# A nanobody against a Chitinophaga LytTR-type domain

The target was an HTH LytTR-type domain-containing protein from Chitinophaga, or possibly one domain of it: MLKLASFYTSWEGQSTRIALEELMFVEIMEDSCVLHLEDSRVMSDNGAEKIMSYLPEDSFLRVRHKYMINLKYVTDINEDYVYVGTIRIALRSRVQRMN

The starting binder was a nanobody (VHH) of 122 residues: QVQLQESGGGLVQAGGSLRLSCAKSGRASGTNNMGWFRQAPGKEREFVAAIIAFVDWTNYADSVKGRFTILRDKGMNTAYLQMNSLEPEDTAVYYCAAGRVGLNSEGDYDFWGQGTQVTVSS

Structure prediction before any mutation:
């Protein structure tokens, strides 16, 4: 089965093509998503479930129902953080880490 | 420097089960992903399964889904491959591998064990 190479998403009526190979991670908001690409960020008014339906499960890691991370861009993982290039994403919430 | 040691291989009848173990000694950044590959006689080495530490992520080759389970021991650097419903075509040398973030490609793994033979008789 062929996997999608890209998908389209929208923000305020504007359509944008997202290439999966350029997508580093998705930040999930309450009614929108922020798609973090290598050189830019794209807002999406699509819901998290719709965005996640485009993302291969064997290539993306779900973190705290808040992030979907492209494993291609992960450089390291420890018990507290996953590192996506120069950006780090906490595996647990700040409250949980303080416990 | 990381060293990997497989164990648990052997001869088993078709339909049987076997559990492989891979002990990782030494510690290096980027060895939190562990995986299993196998090579049958006359074939190229192929991906079997992978697991990433600290997160809930595993991946399996289609040919083993539902029959094999990769597991990891908490607090120890050991990965396991539980192989159930074994078939003669599962006969191969099984290699443990470790790397930074490996999915299903040999190039994603930096350290390799010497392999353990699994033979499934009919």
């Amino acid at each position: 089965m062929l996997k999608l190479a890209s998908f389209y998403t929208s923000w305020e009526g504007q359509s944008t093509r997202i290439a999966l190979e350029e997508l580093m991670f998705v930040e999930i908001m309450e009614d929108s998503c922020v798609l973090h690409l290598e050189d830019s960020r794209v807002m999406s008014d699509n819901g998290a479930e719709k965005i996640m339906s485009y993302l291969p499960e064997d290539s993306f890691l779900r973190v705290r129902h808040k992030y979907m991370i492209n494993l291609k861009y992960v450089t390291d993982i420890n018990e507290d953080y996953v590192y996506v290039g120069t950006i780090r994403i906490a595996l647990r919430s700040r409250v949980q880490r303080m416990n | 420097q990381v060293q990997l040691q497989e164990s648990g291989g052997g001869l088993v009848q078709a339909g049987g089960s076997l559990r492989l173990s891979c002990a990782k000694s030494g510690r290096a950044s980027g060895t939190n992903n562990m995986g299993w590959f196998r090579q049958a006689p006359g074939k190229e080495r192929e991906f079997v399964a992978a697991i990433i530490a600290f997160v809930d992520w595993t991946n399996y080759a289609d040919s083993v889904k539902g029959r094999f389970t990769i597991l990891r021991d908490k607090g120890m650097n050991t990965a396991y491959l539980q192989m159930n419903s074994l078939e003669p075509e599962d006969t191969a040398v099984y290699y443990c591998a470790a790397g930074r973030v490996g999915l299903n490609s040999e190039g994603d793994y930096d350290f390799w064990g010497q392999g353990t033979q699994v033979t499934v008789s009919s």

Residues are numbered sequentially along each chain, without an antibody numbering scheme. All structures and binding effects described here were inferred by computation, and none was observed in an experiment.

The site on the target combined a helix, strands and loops. It offered hydrophobic side chains, including helical L71, strand residues L61 and I77, and loop residues V74 and L91, along with acidic ones such as E57, D58 and E79.

The starting nanobody used all three of its binding loops, the CDRs. In CDR1, N32 hydrogen-bonded to the backbone of target I77. In CDR2, I52, F54, V55, W57 and N59 spread across the site, while in CDR3, V101 and L103 both met target L71. Each trial altered the best design so far, called the baseline, and was judged against it.

## CDR2 beside target D58 and L71

Trial 1 made the change N59M in CDR2, where the asparagine had rested against target D58. The calculation disfavored it, and the variant could not be placed reliably on the target. A small polar amide may suit the neighborhood of an aspartate better than a longer, nonpolar methionine does.

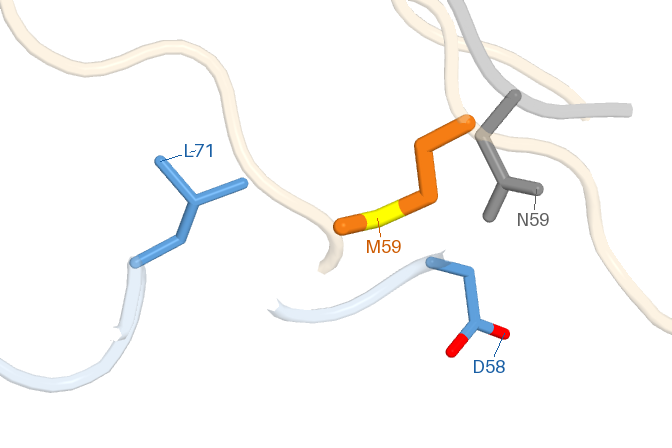
Binder change N59M is shown with target D58 and L71, with the old side chain in gray, the new one in orange and target residues in blue. These views use one predicted model apiece and draw its polar contacts as dashes; the text follows the consensus of the predictions, so the two can differ.

In trial 2, I52M replaced a CDR2 isoleucine that lay against target L71. The calculation was indifferent, so the baseline stayed. Methionine still met L71, while binder V55 gained contact with target I77 and binder V101 lost contact with target V74. One hydrophobic residue apparently stood in for another without net benefit.

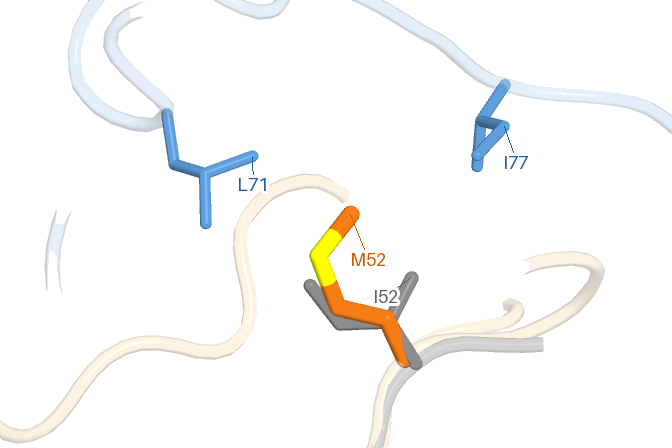
Binder change I52M is shown with target L71 and I77.

## Around CDR3 and the target's L71 to I77 stretch

Trial 3 introduced G107S at a CDR3 position with no lasting contact to the target. The change was neither favored nor disfavored, and it was not kept. Serine also stayed clear of the target, which probably explains why its small side chain mattered so little.

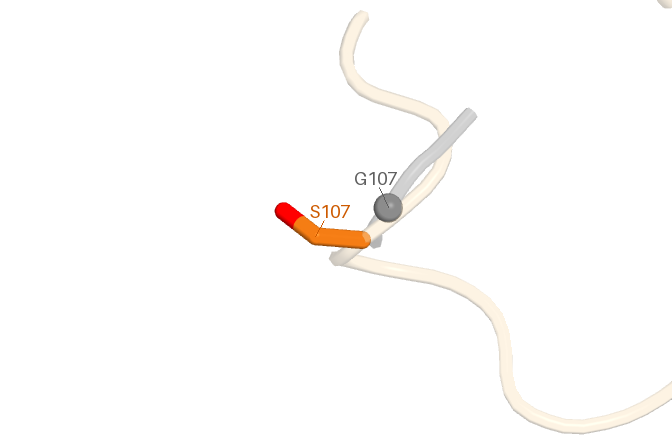
Binder change G107S is shown, with no target residue near enough to draw.

Trial 4 paired N32L in CDR1 with L103N in CDR3. The asparagine had hydrogen-bonded to the backbone of target I77, and the leucine had leaned on target L71. This pair was disfavored and gave no dependable binding arrangement. A leucine side chain cannot form a hydrogen bond, and asparagine is a poor partner for a hydrophobic surface, so either change could have been responsible.

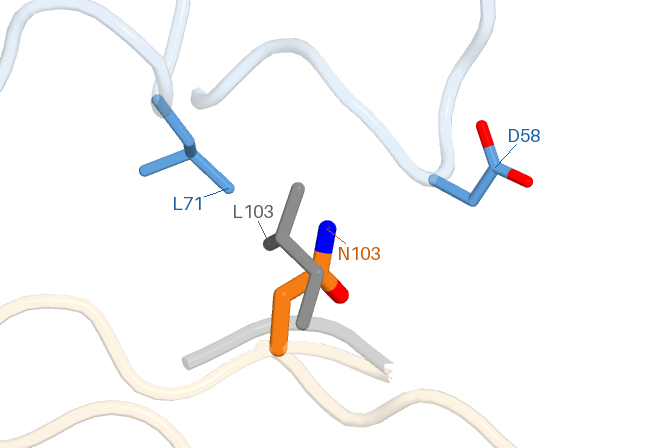
Binder change L103N is shown with target D58 and L71, with the variant overlaid on the earlier design's pose.

Trial 5 tested V101I, enlarging a CDR3 valine that touched target L71 and V74. The result was about level with the baseline, and valine stayed. Isoleucine kept those contacts and reached target I77, but binder N32 lost its hydrogen bond to the I77 backbone. The added packing and the lost bond may have offset each other.

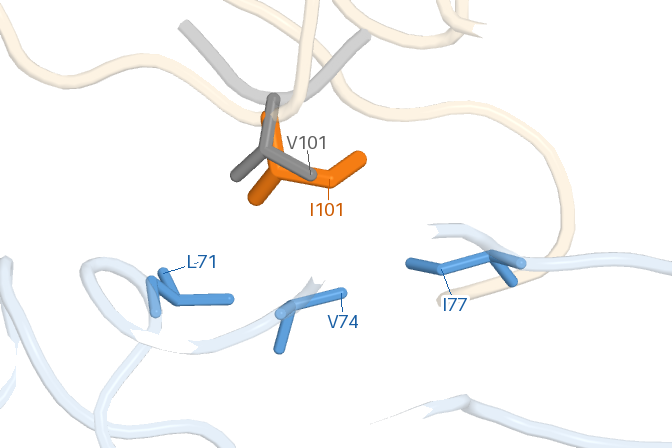
Binder change V101I is shown with target L71, V74 and I77.

Trial 6 combined N32Q with V55G. Binder N32 had bonded to the backbone of target I77, while V55 in CDR2 had nestled against target L61 and L91. The calculation disfavored the combination and left its position on the target uncertain. Glutamine carries its amide farther out, perhaps too far for the same bond, and glycine removes hydrophobic bulk while loosening a loop. The trial could not separate these effects.

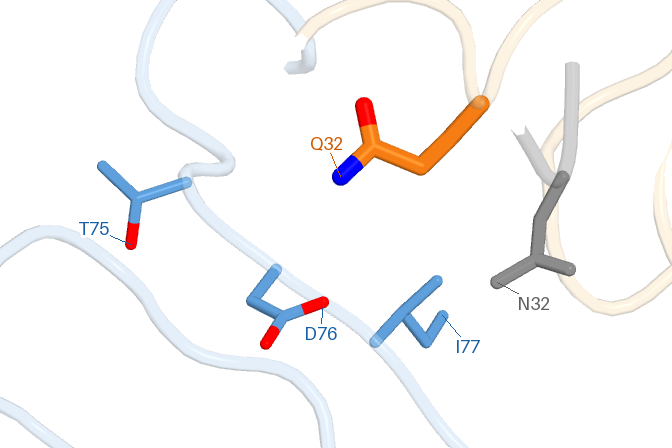
Binder change N32Q is shown with target T75, D76 and I77.

In trial 7, V101R and L103G replaced the CDR3 residues that met target L71, with the valine also touching target V74. The variant was disfavored, and no trustworthy model of the complex emerged. Putting a charge at one position and removing the side chain at the other plausibly left this hydrophobic surface without a suitable partner.

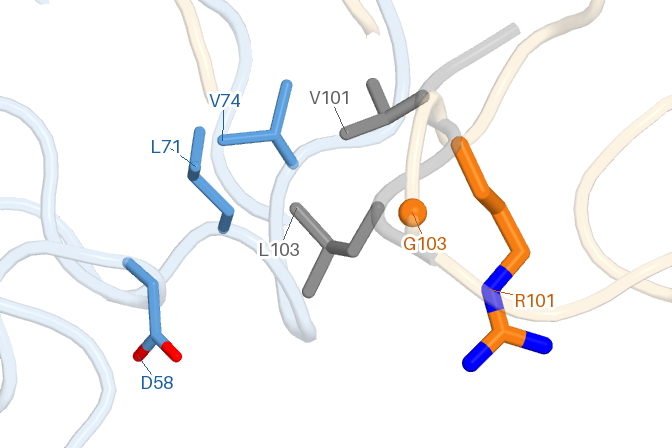
Binder changes V101R and L103G are shown with target D58, L71 and V74, with the variant overlaid on the earlier design's pose.

Trial 8 made the single change V101P at the same valine, beside target L71 and V74. The calculation favored it, and it entered the baseline. Proline packed against target V74 and I77, giving up L71. Its ring is nonpolar and restricts the backbone, so it may have held CDR3 in a shape suited to this surface. Reaching I77 was probably not the whole explanation, since isoleucine had done so without an overall gain.

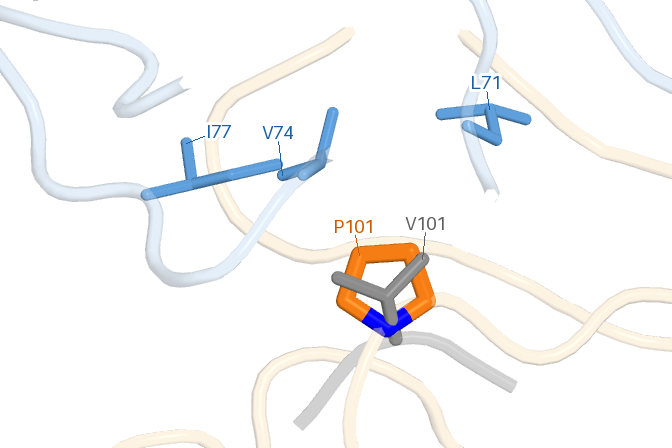
Binder change V101P is shown with target L71, V74 and I77.

## The edge at target D58 and S59

Trial 9 introduced N59P at the CDR2 asparagine next to target D58. It was strongly disfavored, with no reliable placement on the target. Proline removes both the side-chain amide and the backbone NH, and it may have distorted the end of CDR2. Such distortion would account for a heavier penalty than methionine had incurred here.

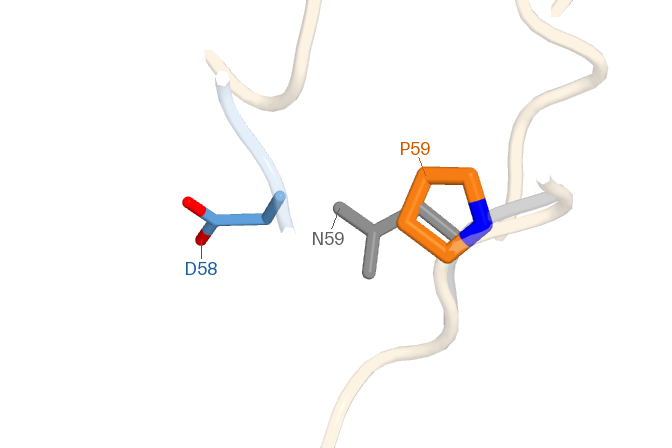
Binder change N59P is shown with target D58, with the variant overlaid on the earlier design's pose.

Trial 10 shortened a CDR3 side chain with L103A. In the current baseline, this leucine lay against target S59, having started out against target L71. Alanine was favored by the calculation and carried forward. It made no persistent target contact, so new packing did not explain the gain. Once P101 was present, a bulky leucine beside a polar serine may have been more hindrance than help. The earlier asparagine and glycine substitutions here had come with other changes and before P101, so they had not shown that leucine was needed.

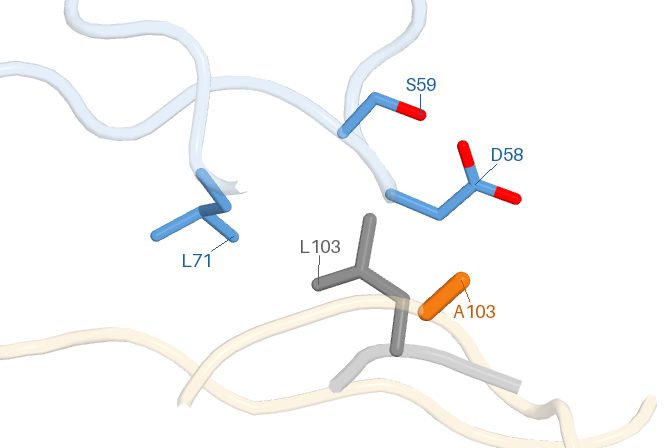
Binder change L103A is shown with target D58, S59 and L71.

## The hydrophobic middle of the site

Trial 11 brought together F54I, P101N and G102W. Binder F54 had covered target I77, N78 and E79, P101 had met target V74 and I77, and G102 had just grazed target L71. The calculation strongly disfavored the set and could not settle on a bound arrangement. Losing a broad aromatic face, releasing the proline's constraint and crowding a glycine position were all plausible causes, but none was tested alone.

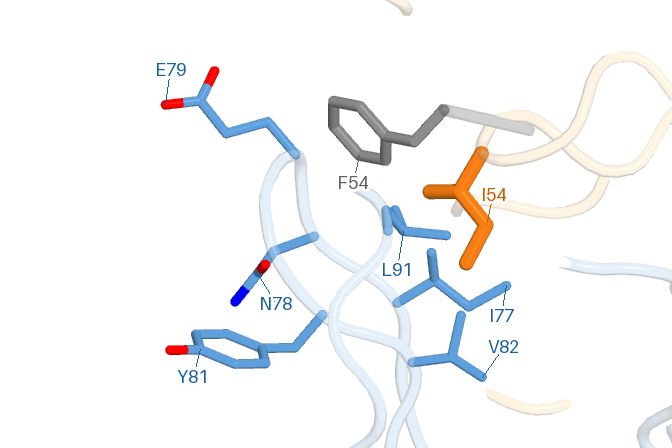
Binder change F54I is shown with target I77, N78, E79, Y81, V82 and L91, with the variant overlaid on the earlier design's pose.

Trial 12 joined N33A in CDR1 to I52L in CDR2. The asparagine had no regular target partner, and the isoleucine touched target L71. The pair was favored, and both changes joined the baseline. Alanine remained out of contact, leucine kept the packing against L71, and binder V55 now reached target I77. Leucine's different branching may have improved the fit, or alanine may have helped the loops settle. The V55 contact alone seemed insufficient, because it had also appeared with the neutral I52M.

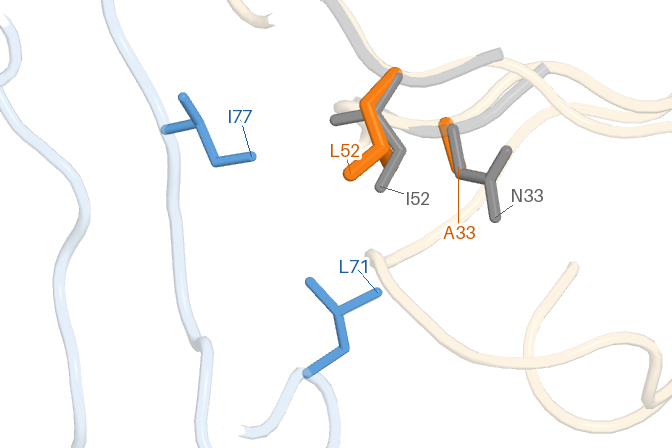
Binder changes I52L and N33A are shown with target L71 and I77.

## The outskirts of CDR1 and CDR3

Trial 13 tried D108E, lengthening an acidic CDR3 residue that had no stable contact with the target. The calculation showed no preference, and the change was set aside. Glutamate preserved the charge and likewise found no target partner in this setting.

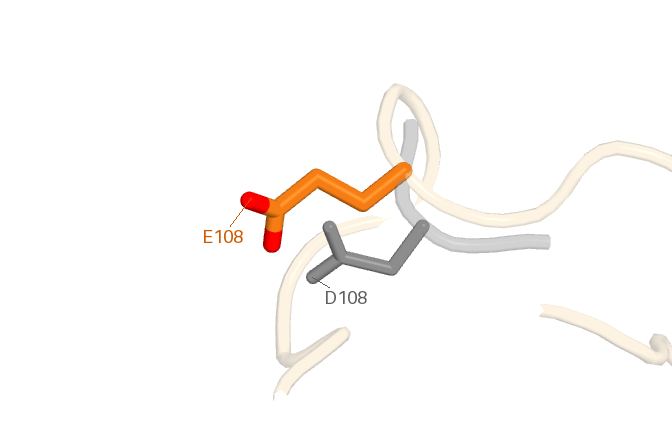
Binder change D108E is shown, with no target residue near enough to draw.

Trial 14 combined T31I in CDR1 with N104T and D108E in CDR3. None of the old residues had consistently touched the target. The calculation favored this combination, and all three changes were kept. Binder I31 stayed off the target, T104 brushed target K72, and E108 formed a salt bridge with that lysine. Elsewhere, the binder's framework residue K74 packed against target E79 and formed a salt bridge with it.

Pairing opposite charges around a hydrophobic patch offered a reasonable explanation. However, D108E alone had made no difference, so the gain appeared to require one or both of its companions, perhaps through an effect on loop position.

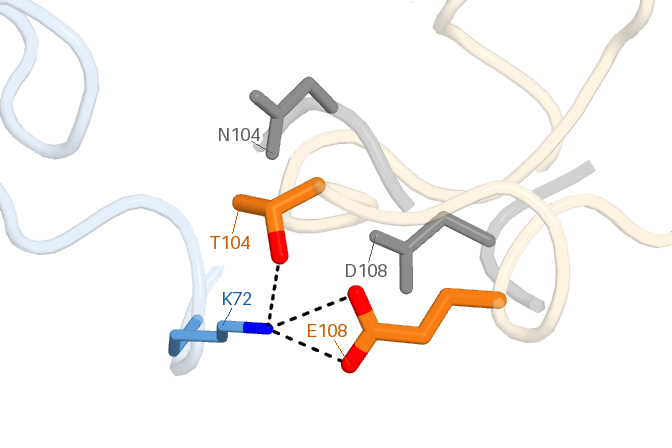
Binder changes N104T and D108E are shown with target K72.

## CDR2 and the backbone from target E57 to F60

Trial 15 made the CDR2 change W57Y. In the baseline, the tryptophan hydrogen-bonded to the backbone of target E57 and F60 and packed against target D58, L61 and L71. Tyrosine was disfavored. It still touched D58 and L71, but it lost L61 and bonded to the D58 backbone instead. Binder K74 also lost its packing and salt bridge with target E79. The larger indole of tryptophan seemed better able to span the backbone and the hydrophobic surface, and replacing it may have shifted the whole binder.

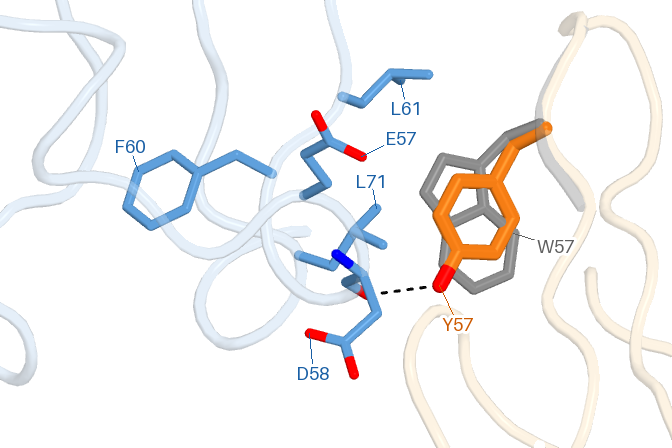
Binder change W57Y is shown with target E57, D58, F60, L61 and L71.

In trial 16, L52M replaced the CDR2 leucine lying against target L71. The calculation disfavored the change, although methionine retained that contact. Binder W57 lost its bonds to the backbone of target E57 and F60 and its packing against target D58, bonding instead to the D58 backbone. Binder R100 gained hydrogen bonds to the backbone of target L71 and K72, which apparently did not compensate. Methionine had matched isoleucine earlier but fell short of leucine here, suggesting that leucine's shape helped to seat W57.

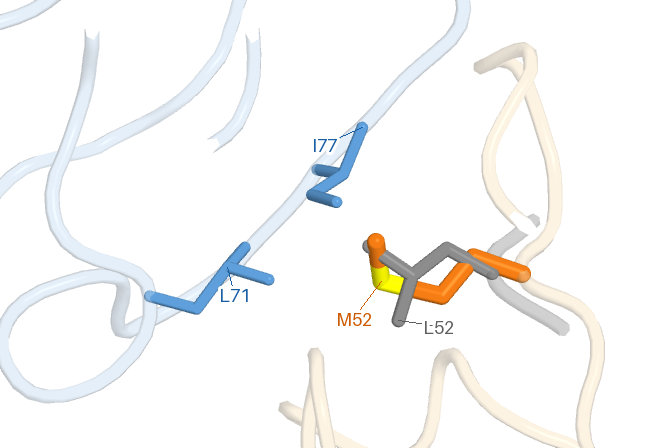
Binder change L52M is shown with target L71 and I77.

## The loops facing target L71 through I77

Trial 17 tested P101W, putting a large aromatic residue where the CDR3 proline met target V74 and I77. The calculation rated the two about equally, and proline stayed. Tryptophan lay against target S59, L71 and K72. Binder N32 gained packing against target D76, and binder R100 bonded to the backbone of target K72 and V74, while binder V55 lost target I77. The position evidently had room for a different hydrophobic arrangement of similar predicted merit.

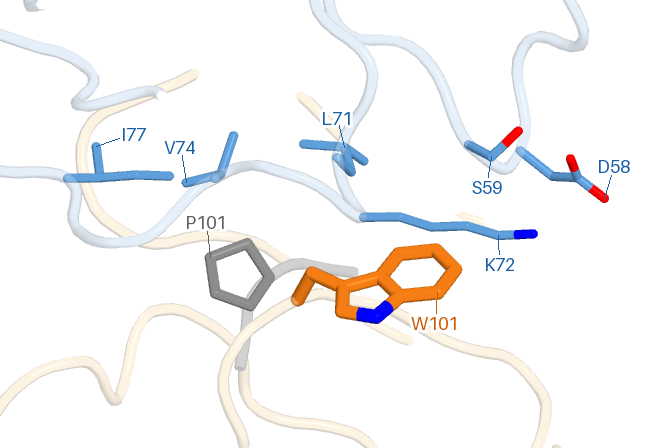
Binder change P101W is shown with target D58, S59, L71, K72, V74 and I77.

Trial 18 introduced R100T at a CDR3 arginine that only skimmed target T75. Neither residue was favored over the other, so the baseline was unchanged. Threonine made no lasting target contact, suggesting that the arginine's length and charge had contributed little in this arrangement.

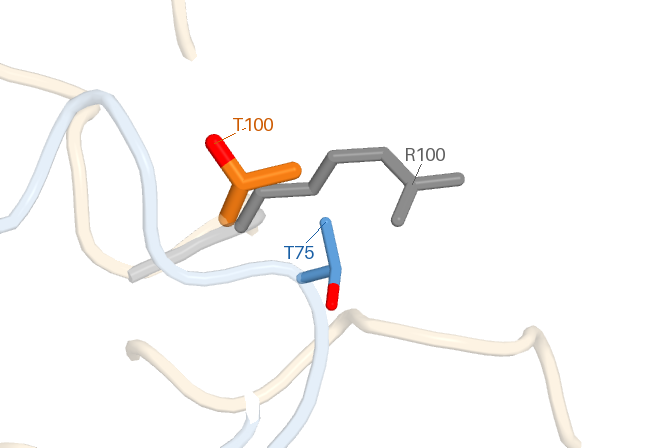
Binder change R100T is shown with target T75.

Trial 19 combined G30Y in CDR1 with L52M and N59G in CDR2. The glycine had lightly touched target T75 and D76, the leucine had met target L71, and the asparagine had rested on target D58. The set was strongly disfavored by the calculation. Methionine still met L71, but neither Y30 nor G59 held a target contact. Binder W57 lost its bond to the backbone of target E57, and binder K74 lost its packing and salt bridge with target E79. Because L52M alone had cost less, the other changes probably added to the penalty. A role for N59G would fit the earlier results at that position, although G30Y could not be excluded.

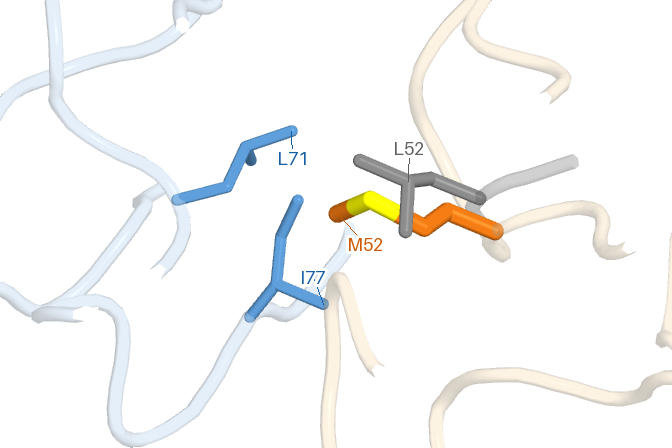
Binder change L52M is shown with target L71 and I77.

## The whole interface

The best design overall came from trial 14: QVQLQESGGGLVQAGGSLRLSCAKSGRASGINAMGWFRQAPGKEREFVAAILAFVDWTNYADSVKGRFTILRDKGMNTAYLQMNSLEPEDTAVYYCAAGRPGATSEGEYDFWGQGTQVTVSS

It carried T31I, N33A, I52L, V101P, L103A, N104T and D108E, and the calculation strongly favored it over the start. Its interface was predicted with confidence. In that model, binder N32 hydrogen-bonded to target D76 as well as to the I77 backbone, and the backbone of binder G102 bonded to target K72 and to the backbone of target L71.

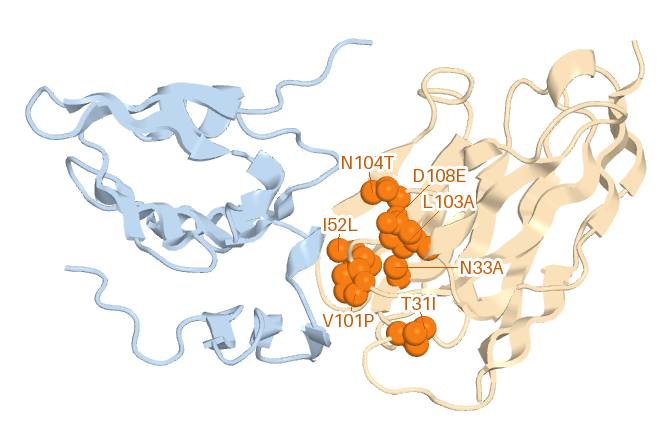
The final complex is shown with the target in pale blue, the binder in pale orange and the side chains that differ from the start as orange spheres.

For this target, the predictions favored close hydrophobic coverage of L61, L71, V74, I77 and L91. On the binder, that meant leucine at 52, an aromatic F54, a compact V55 and a tryptophan at 57 that also bonded to the target backbone. Position 101 did best with proline, which tryptophan later matched, and alanine was preferred to leucine at 103 once the proline was present. Around this center, the favored design kept asparagines at 32 and 59 and glycine at 102, and it paired binder E108 with target K72 and binder K74 with target E79. Support for N32, F54, V55 and G102 was less direct, since they were only ever changed alongside other residues.

The predictions argued against replacing binder N59, especially with proline, against tyrosine at 57, and against methionine in place of L52. They also disfavored combinations that put polar residues or glycine where the binder covered the target's hydrophobic surface.